Side-chain replacements in a minibinder for an arsenical resistance operon repressor

The surface covered by this binder lay across two mostly helical stretches of the arsenical resistance operon repressor from Gammaproteobacteria, one near the start of the chain and one toward its end. It had a nonpolar middle, with charged and polar side chains around the rim. All structures and outcomes described here were computed, so statements about binding express the quality of a modelled interface and were not tested by experiment.

Target sequence: MSLLPLQLFKNLADETRLGIVLLLKARGELCVCDLCTALAQSQPKISRHLAMLRESGLLRDRKQGKWVHYRLSPQMPAWAAQVIEQAWLSQQDDVRLMISRLTDGPGCR

Starting design, a 64-residue minibinder: SREKRKRMLVMMLRSAKMVAEQFQSENNGWTDKDYLEVIMVILELFRDDLDPEFIKEVIEELKQ

The binder met this surface with two helices and a loop. Its Met12, Ser15 and Ala16 on the first helix, together with Val38 and Ile42 on the second, surrounded target Phe9. At one end of the site, binder Val19 and Phe23 lay against target Pro5 and Trp79. At the other, binder Lys4 and Arg7 formed salt bridges with target Asp94. Each variant was made from, and compared with, the current lead, meaning the best design up to that point. Replacements always refer to the binder.

R7A and M12R, both in the first helix, together ranked far worse than the starting design. Binder Arg7 had formed a hydrogen bond to the backbone of target Ser90 as well as its salt bridge, and binder Met12 had rested against target Phe9, Leu12 and Ala13. The variant could not be placed reliably on the target. Removing a polar anchor and burying a charge were both plausible costs, but the pairing could not separate them.

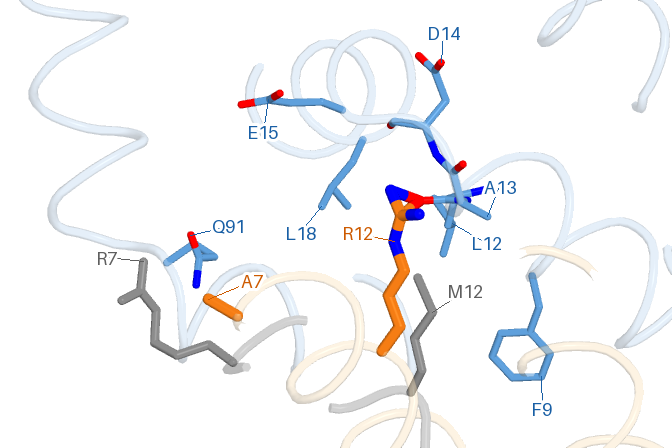
M12R and R7A are shown near target Phe9, Leu12, Ala13 and Gln91, with old side chains gray, new ones orange and target residues blue. Each close-up shows one of several predicted models, with close polar atoms joined by dashes; the description keeps to bonds found in a majority of the models.

The variant with M11F and M18R was predicted to bind more weakly. Binder Met11 had covered target Gln86, Ala87 and Ser90, whereas the rigid phenylalanine ring reached Val83 and left Ser90. Further along the first helix, arginine gave up the contacts of binder Met18 with target Gln82 and Val83 and only grazed Gln86. Either change in packing might have been responsible.

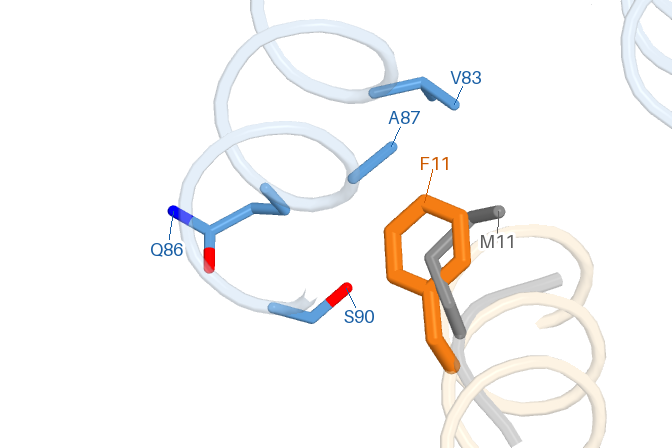
M11F is shown beside target Val83, Gln86, Ala87 and Ser90.

Combining M11R with I42R was strongly disfavored by the calculation. Binder Met11 had lain over target Ala87 and its neighbors, and binder Ile42 against target Phe9. No dependable model of the new complex emerged. A charged group is costly to remove from water without an opposite charge nearby, so either arginine may have been a poor match for its surroundings.

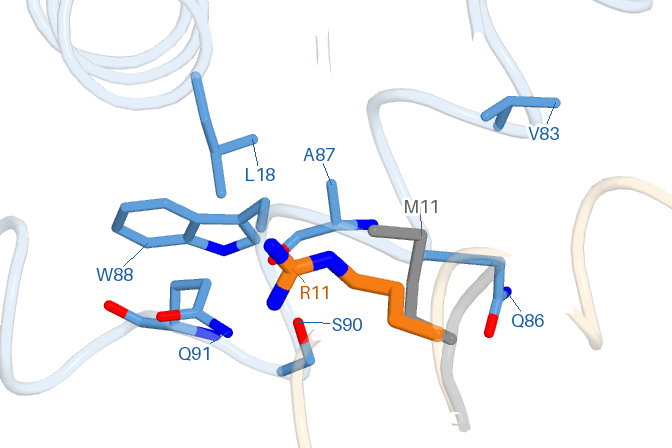
M11R is overlaid on the earlier design's pose, near target Val83, Gln86, Ala87 and Ser90.

R7T with W30V was predicted to be deleterious. The short threonine retained only a faint contact with target Ser90, losing both the hydrogen bond there and the salt bridge to target Asp94. In the binder's loop, Trp30 had leaned on target Pro5, while valine found no lasting partner. Both ends of the interface thus lost contacts at once.

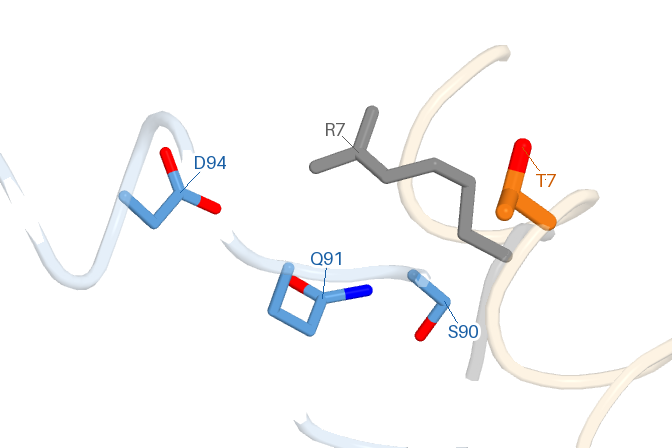
R7T appears with target Ser90, Gln91 and Asp94.

In the second helix, L45I and F46N were together predicted to be neutral. Binder Leu45 had contacted target Lys10 and Ala13, and isoleucine kept only Ala13. The marginal contact between binder Phe46 and that same alanine disappeared with asparagine. This suggested that the two positions contributed little, and the starting design remained the current lead.

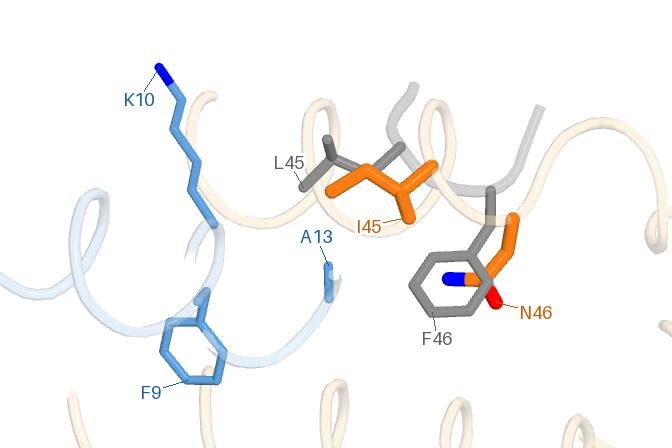
L45I and F46N are drawn with target Phe9, Lys10 and Ala13.

The pair M18Y and W30Y was predicted to bind more tightly. Binder Tyr18 kept methionine's contact with target Gln82 and exchanged Val83 for Trp79, while binder Tyr30 touched target Pro5 more lightly than tryptophan had. Contact between the aromatic rings of tyrosine and target Trp79 may have helped, although neither replacement was tested alone. Both were carried forward in the new current lead.

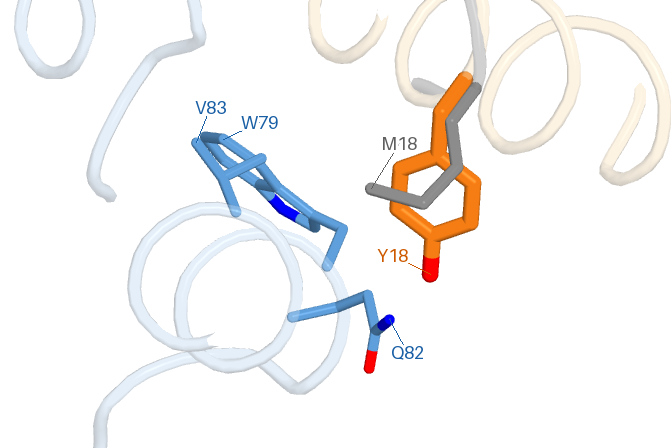
M18Y is shown next to target Trp79, Gln82 and Val83.

M8Y together with V19E ranked far worse than this lead. Binder Met8 had been lying against target Leu12 and Leu18, and binder Val19 among target Pro5, Phe9 and Trp79. The calculation found no trustworthy arrangement for the variant. A carboxylate among those three rings would probably have been poorly solvated, though a bulky tyrosine at position 8 could also have disturbed the fit.

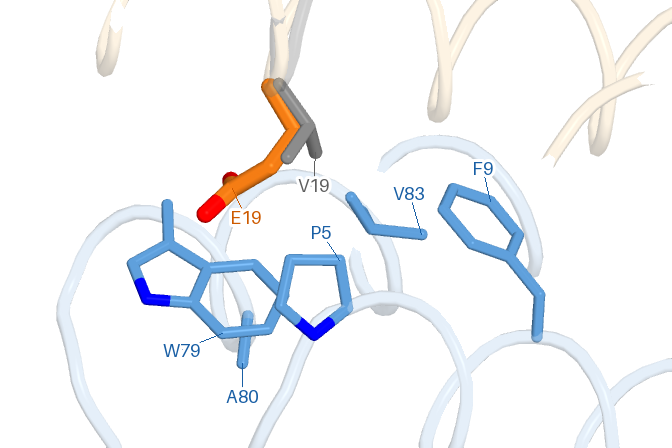
V19E is overlaid on the earlier design's pose, among target Pro5, Phe9, Trp79 and Val83.

E37D was predicted to be harmless. Glutamate and the shorter aspartate both just brushed target Leu6 from the second helix, so the replacement preserved the charge at a peripheral site. Binder Ala16 lost its contact with target Phe9 without an evident penalty. The replacement was not kept.

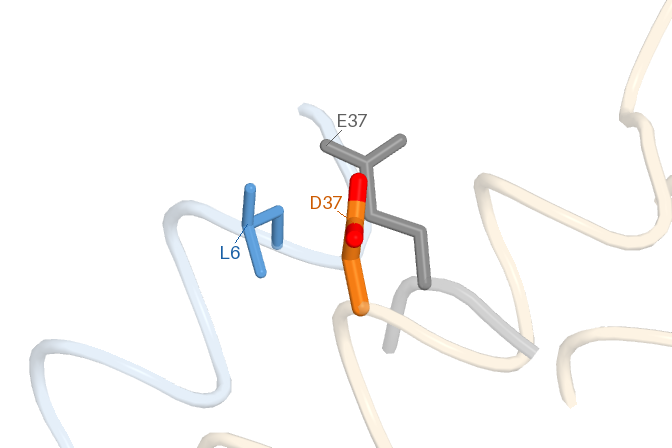
E37D is drawn beside target Leu6.

The calculation disfavored F23E. The ring of binder Phe23 had covered target Pro5 and Trp79, but glutamate made only slight contact with Trp79. A new contact between binder Met12 and target Leu12 did not make up the difference. Because this was a single replacement, it gave direct support to the idea that this end of the site preferred a nonpolar partner.

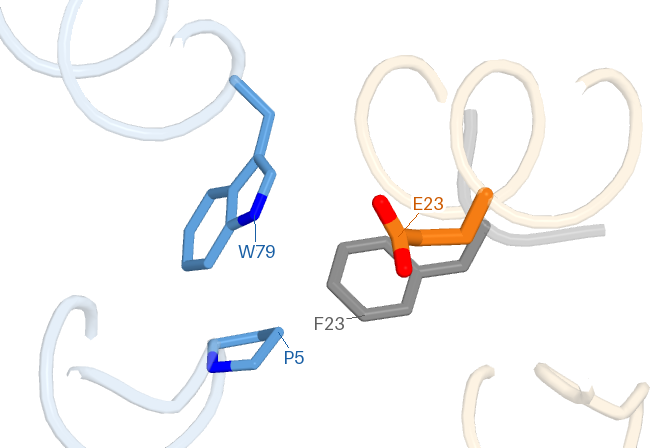
F23E appears alongside target Pro5 and Trp79.

S15Q ranked about level with the current lead. Glutamine preserved the contacts of binder Ser15 with target Phe9 and Val83 and extended to Gln86, while binder Met12 again picked up target Leu12. The position apparently had room for a longer uncharged side chain, but additional contacts did not amount to a better design, and serine stayed.

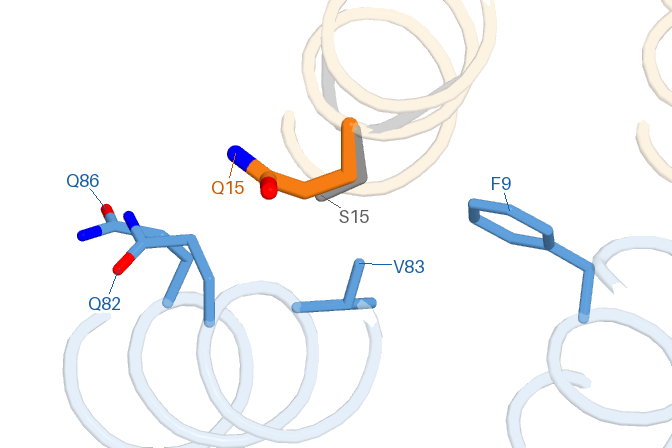
S15Q is shown with target Phe9, Val83 and Gln86.

M12L was predicted to be beneficial. In the current lead, binder Met12 had touched target Phe9 and Ala13, and leucine added target Leu12. Leucine is branched and less flexible than methionine, so it may have filled this nonpolar patch with less loss of freedom. Elsewhere, binder Arg5 and Met8 gained contact with target Glu15, and binder Phe46 with target Ala13. Binder Lys4 lost its salt bridge to target Asp94, and binder Met11 its contact with target Gln86. This variant became the current lead.

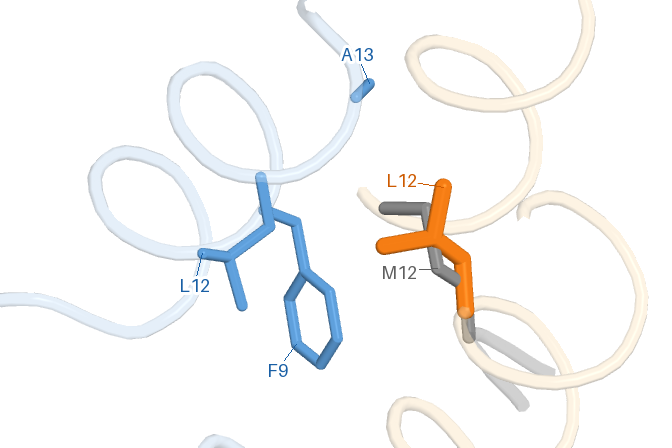
M12L is drawn against target Phe9, Leu12 and Ala13.

A variant carrying R7E and S15R was predicted to bind much more weakly. Reversing the charge at binder position 7 removed the salt bridge to target Asp94 and left only a glancing contact with Gln91. Binder Arg15 reached target Phe9, Val83 and Gln86, as glutamine had, but brought a charge to a largely nonpolar spot. Binder Arg5 and Met11 also lost hold of target Glu15 and Ser90, respectively. Repulsion at the rim, charge burial in the middle, or both could have accounted for the result.

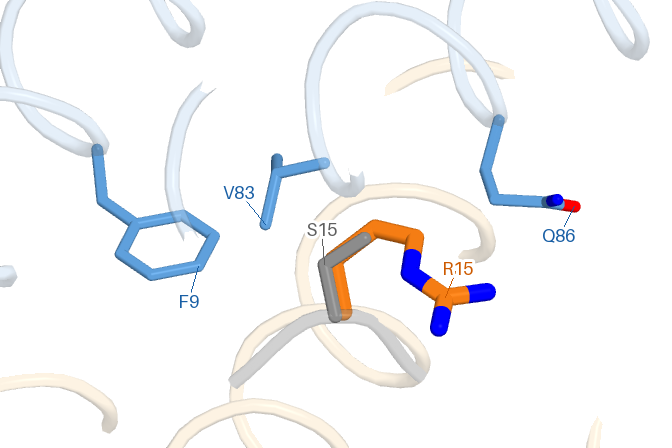
S15R appears near target Phe9, Val83 and Gln86.

A16W with F23Y ranked far worse. Binder Ala16 had sat directly against target Phe9, and the much larger tryptophan touched target Pro5 as well. Binder Tyr23 kept phenylalanine's contact with target Trp79 but lost Pro5, as did binder Tyr30. The packing around that proline had been rearranged, though this pair alone could not show which replacement mattered.

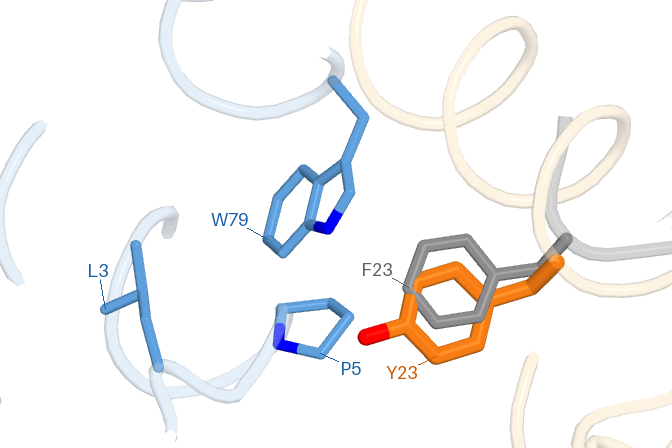
F23Y is shown with target Leu3, Pro5 and Trp79.

On its own, A16W was predicted to be very harmful. Tryptophan again contacted target Pro5 in addition to alanine's partner, Phe9, so a large penalty arose without F23Y. The contacts did not explain it, but one reasonable inference was that a small residue here let the first helix sit closely against the target.

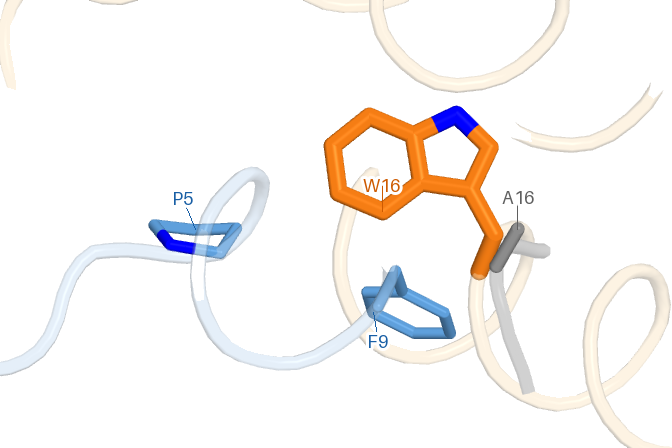
A16W is drawn beside target Pro5 and Phe9.

A16M was also strongly disfavored. Methionine still met target Phe9, but binder Leu12 lost its contact with that ring, and binder Val41 lost target Leu6. A new salt bridge from binder Glu37 to target Lys10 did not compensate. Since a flexible chain and a rigid ring both fared badly, size seemed the likely limit at position 16.

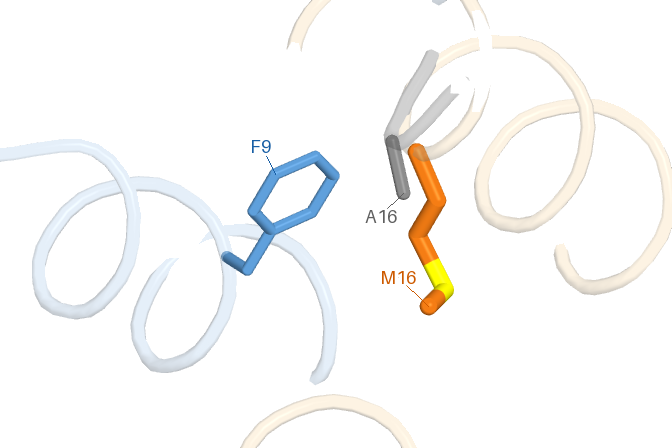
A16M appears next to target Phe9.

Y18R combined with L45G ranked better. In the current lead, binder Tyr18 had rested on target Gln82 and binder Leu45 on target Ala13. Arginine only skimmed target Gln82 and Gln86, and glycine hardly reached Ala13. Meanwhile, binder Lys4 gained a salt bridge to target Glu15, binder Val38 gained target Pro5, and binder Arg5 lost its packing against target Glu15. The lighter contacts at the replaced sites did not explain the gain, which may have reflected a small shift in how the binder sat. Both replacements were carried forward, with their separate effects unknown.

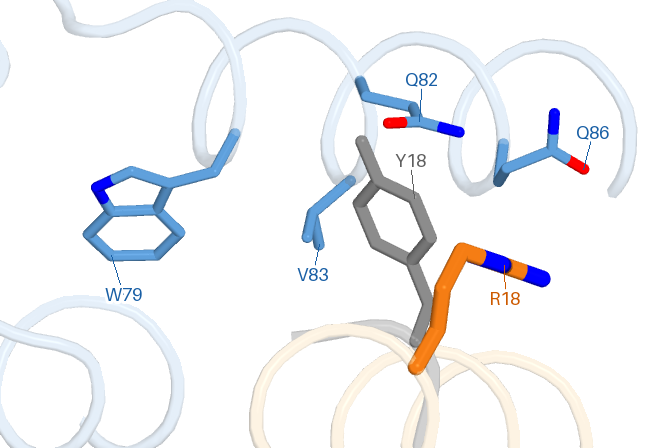
Y18R is shown among target Trp79, Gln82, Val83 and Gln86.

M11S and V41W together left the ranking essentially unchanged. Serine traded methionine's packing across target Gln86, Ala87 and Ser90 for a hydrogen bond to the Gln86 backbone, while tryptophan kept valine's partners, target Leu6 and Lys10. Among other shifts, binder Lys4 gained polar links to target Gln91 and Asp94 as binder Arg5 and Arg7 lost their salt bridges. Gains and losses may have cancelled, and the current lead was retained.

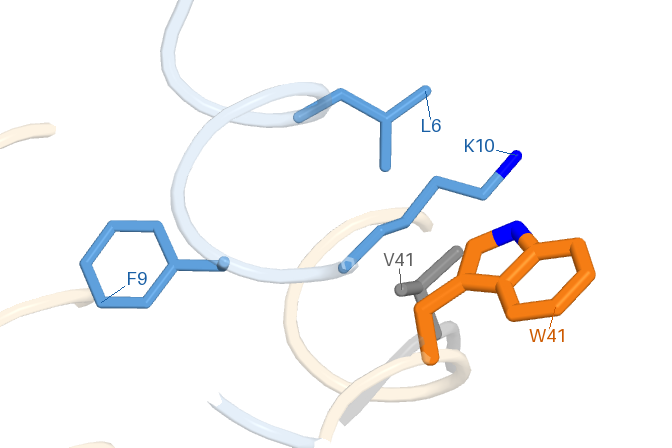
V41W is drawn with target Leu6, Phe9 and Lys10.

F23L with E37R was predicted to be neutral. Leucine kept the contact of binder Phe23 with target Trp79 but not Pro5, and binder Arg37 touched target Leu6 as faintly as glutamate had. Set beside F23E, this suggested that nonpolar character mattered more at position 23 than an aromatic ring, although E37R could have masked a cost. Neither replacement was adopted.

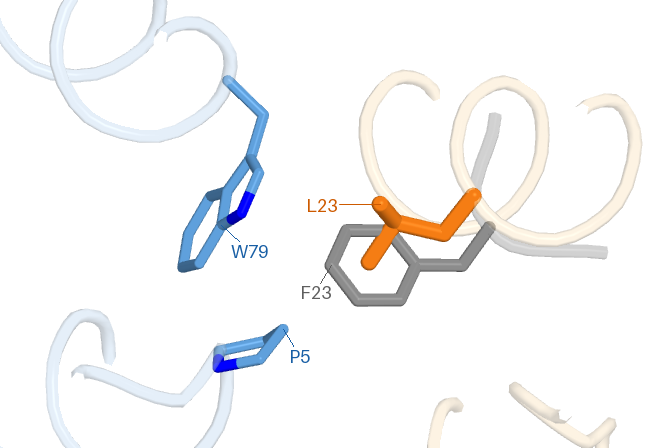
F23L appears beside target Pro5 and Trp79.

The best design overall was the one produced by Y18R and L45G. It differed from the start by M12L, M18R, W30Y and L45G, ranked far better than the start, and had a confidently predicted interface.

Final sequence: SREKRKRMLVMLLRSAKRVAEQFQSENNGYTDKDYLEVIMVILEGFRDDLDPEFIKEVIEELKQ

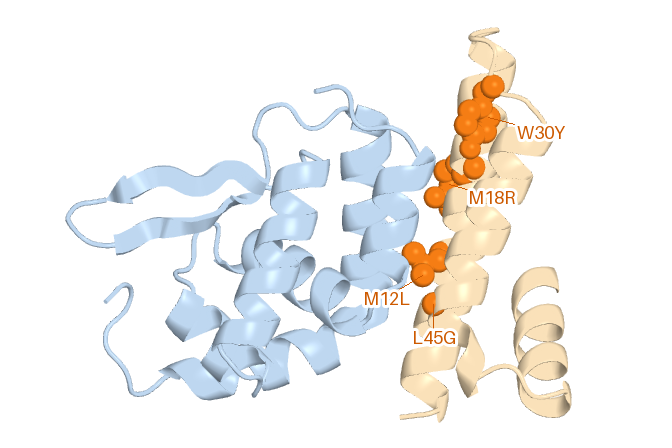
The whole final complex is shown with the target pale blue, the binder pale orange and the side chains that differ from the start as orange spheres.

Overall, the predictions favored a close, uncharged fit around target Phe9, supplied by binder Leu12, Ser15, Ala16, Val19, Val38 and Ile42. Single replacements gave the firmest lessons: leucine was preferred to methionine at binder position 12, alanine was far better than either larger residue at 16, and glutamine was tolerated at 15. Over target Pro5 and Trp79, the calculation preferred phenylalanine to glutamate at binder position 23, and leucine appeared acceptable. Binder Met8 and Met11 extended the packing toward the rim, where binder Lys4, Arg5 and Arg7 offered positive charge to target Glu15 and Asp94, although the exact pairings varied. Binder positions 18, 37, 41, 45 and 46 seemed more permissive.

The predictions argued most clearly against bulk at binder position 16 and an acid at 23. They also disfavored every variant that placed a charge at binder position 11, 12, 15, 19 or 42, or that replaced Arg7, but each of those carried a second replacement, so these remained inferences about individual positions.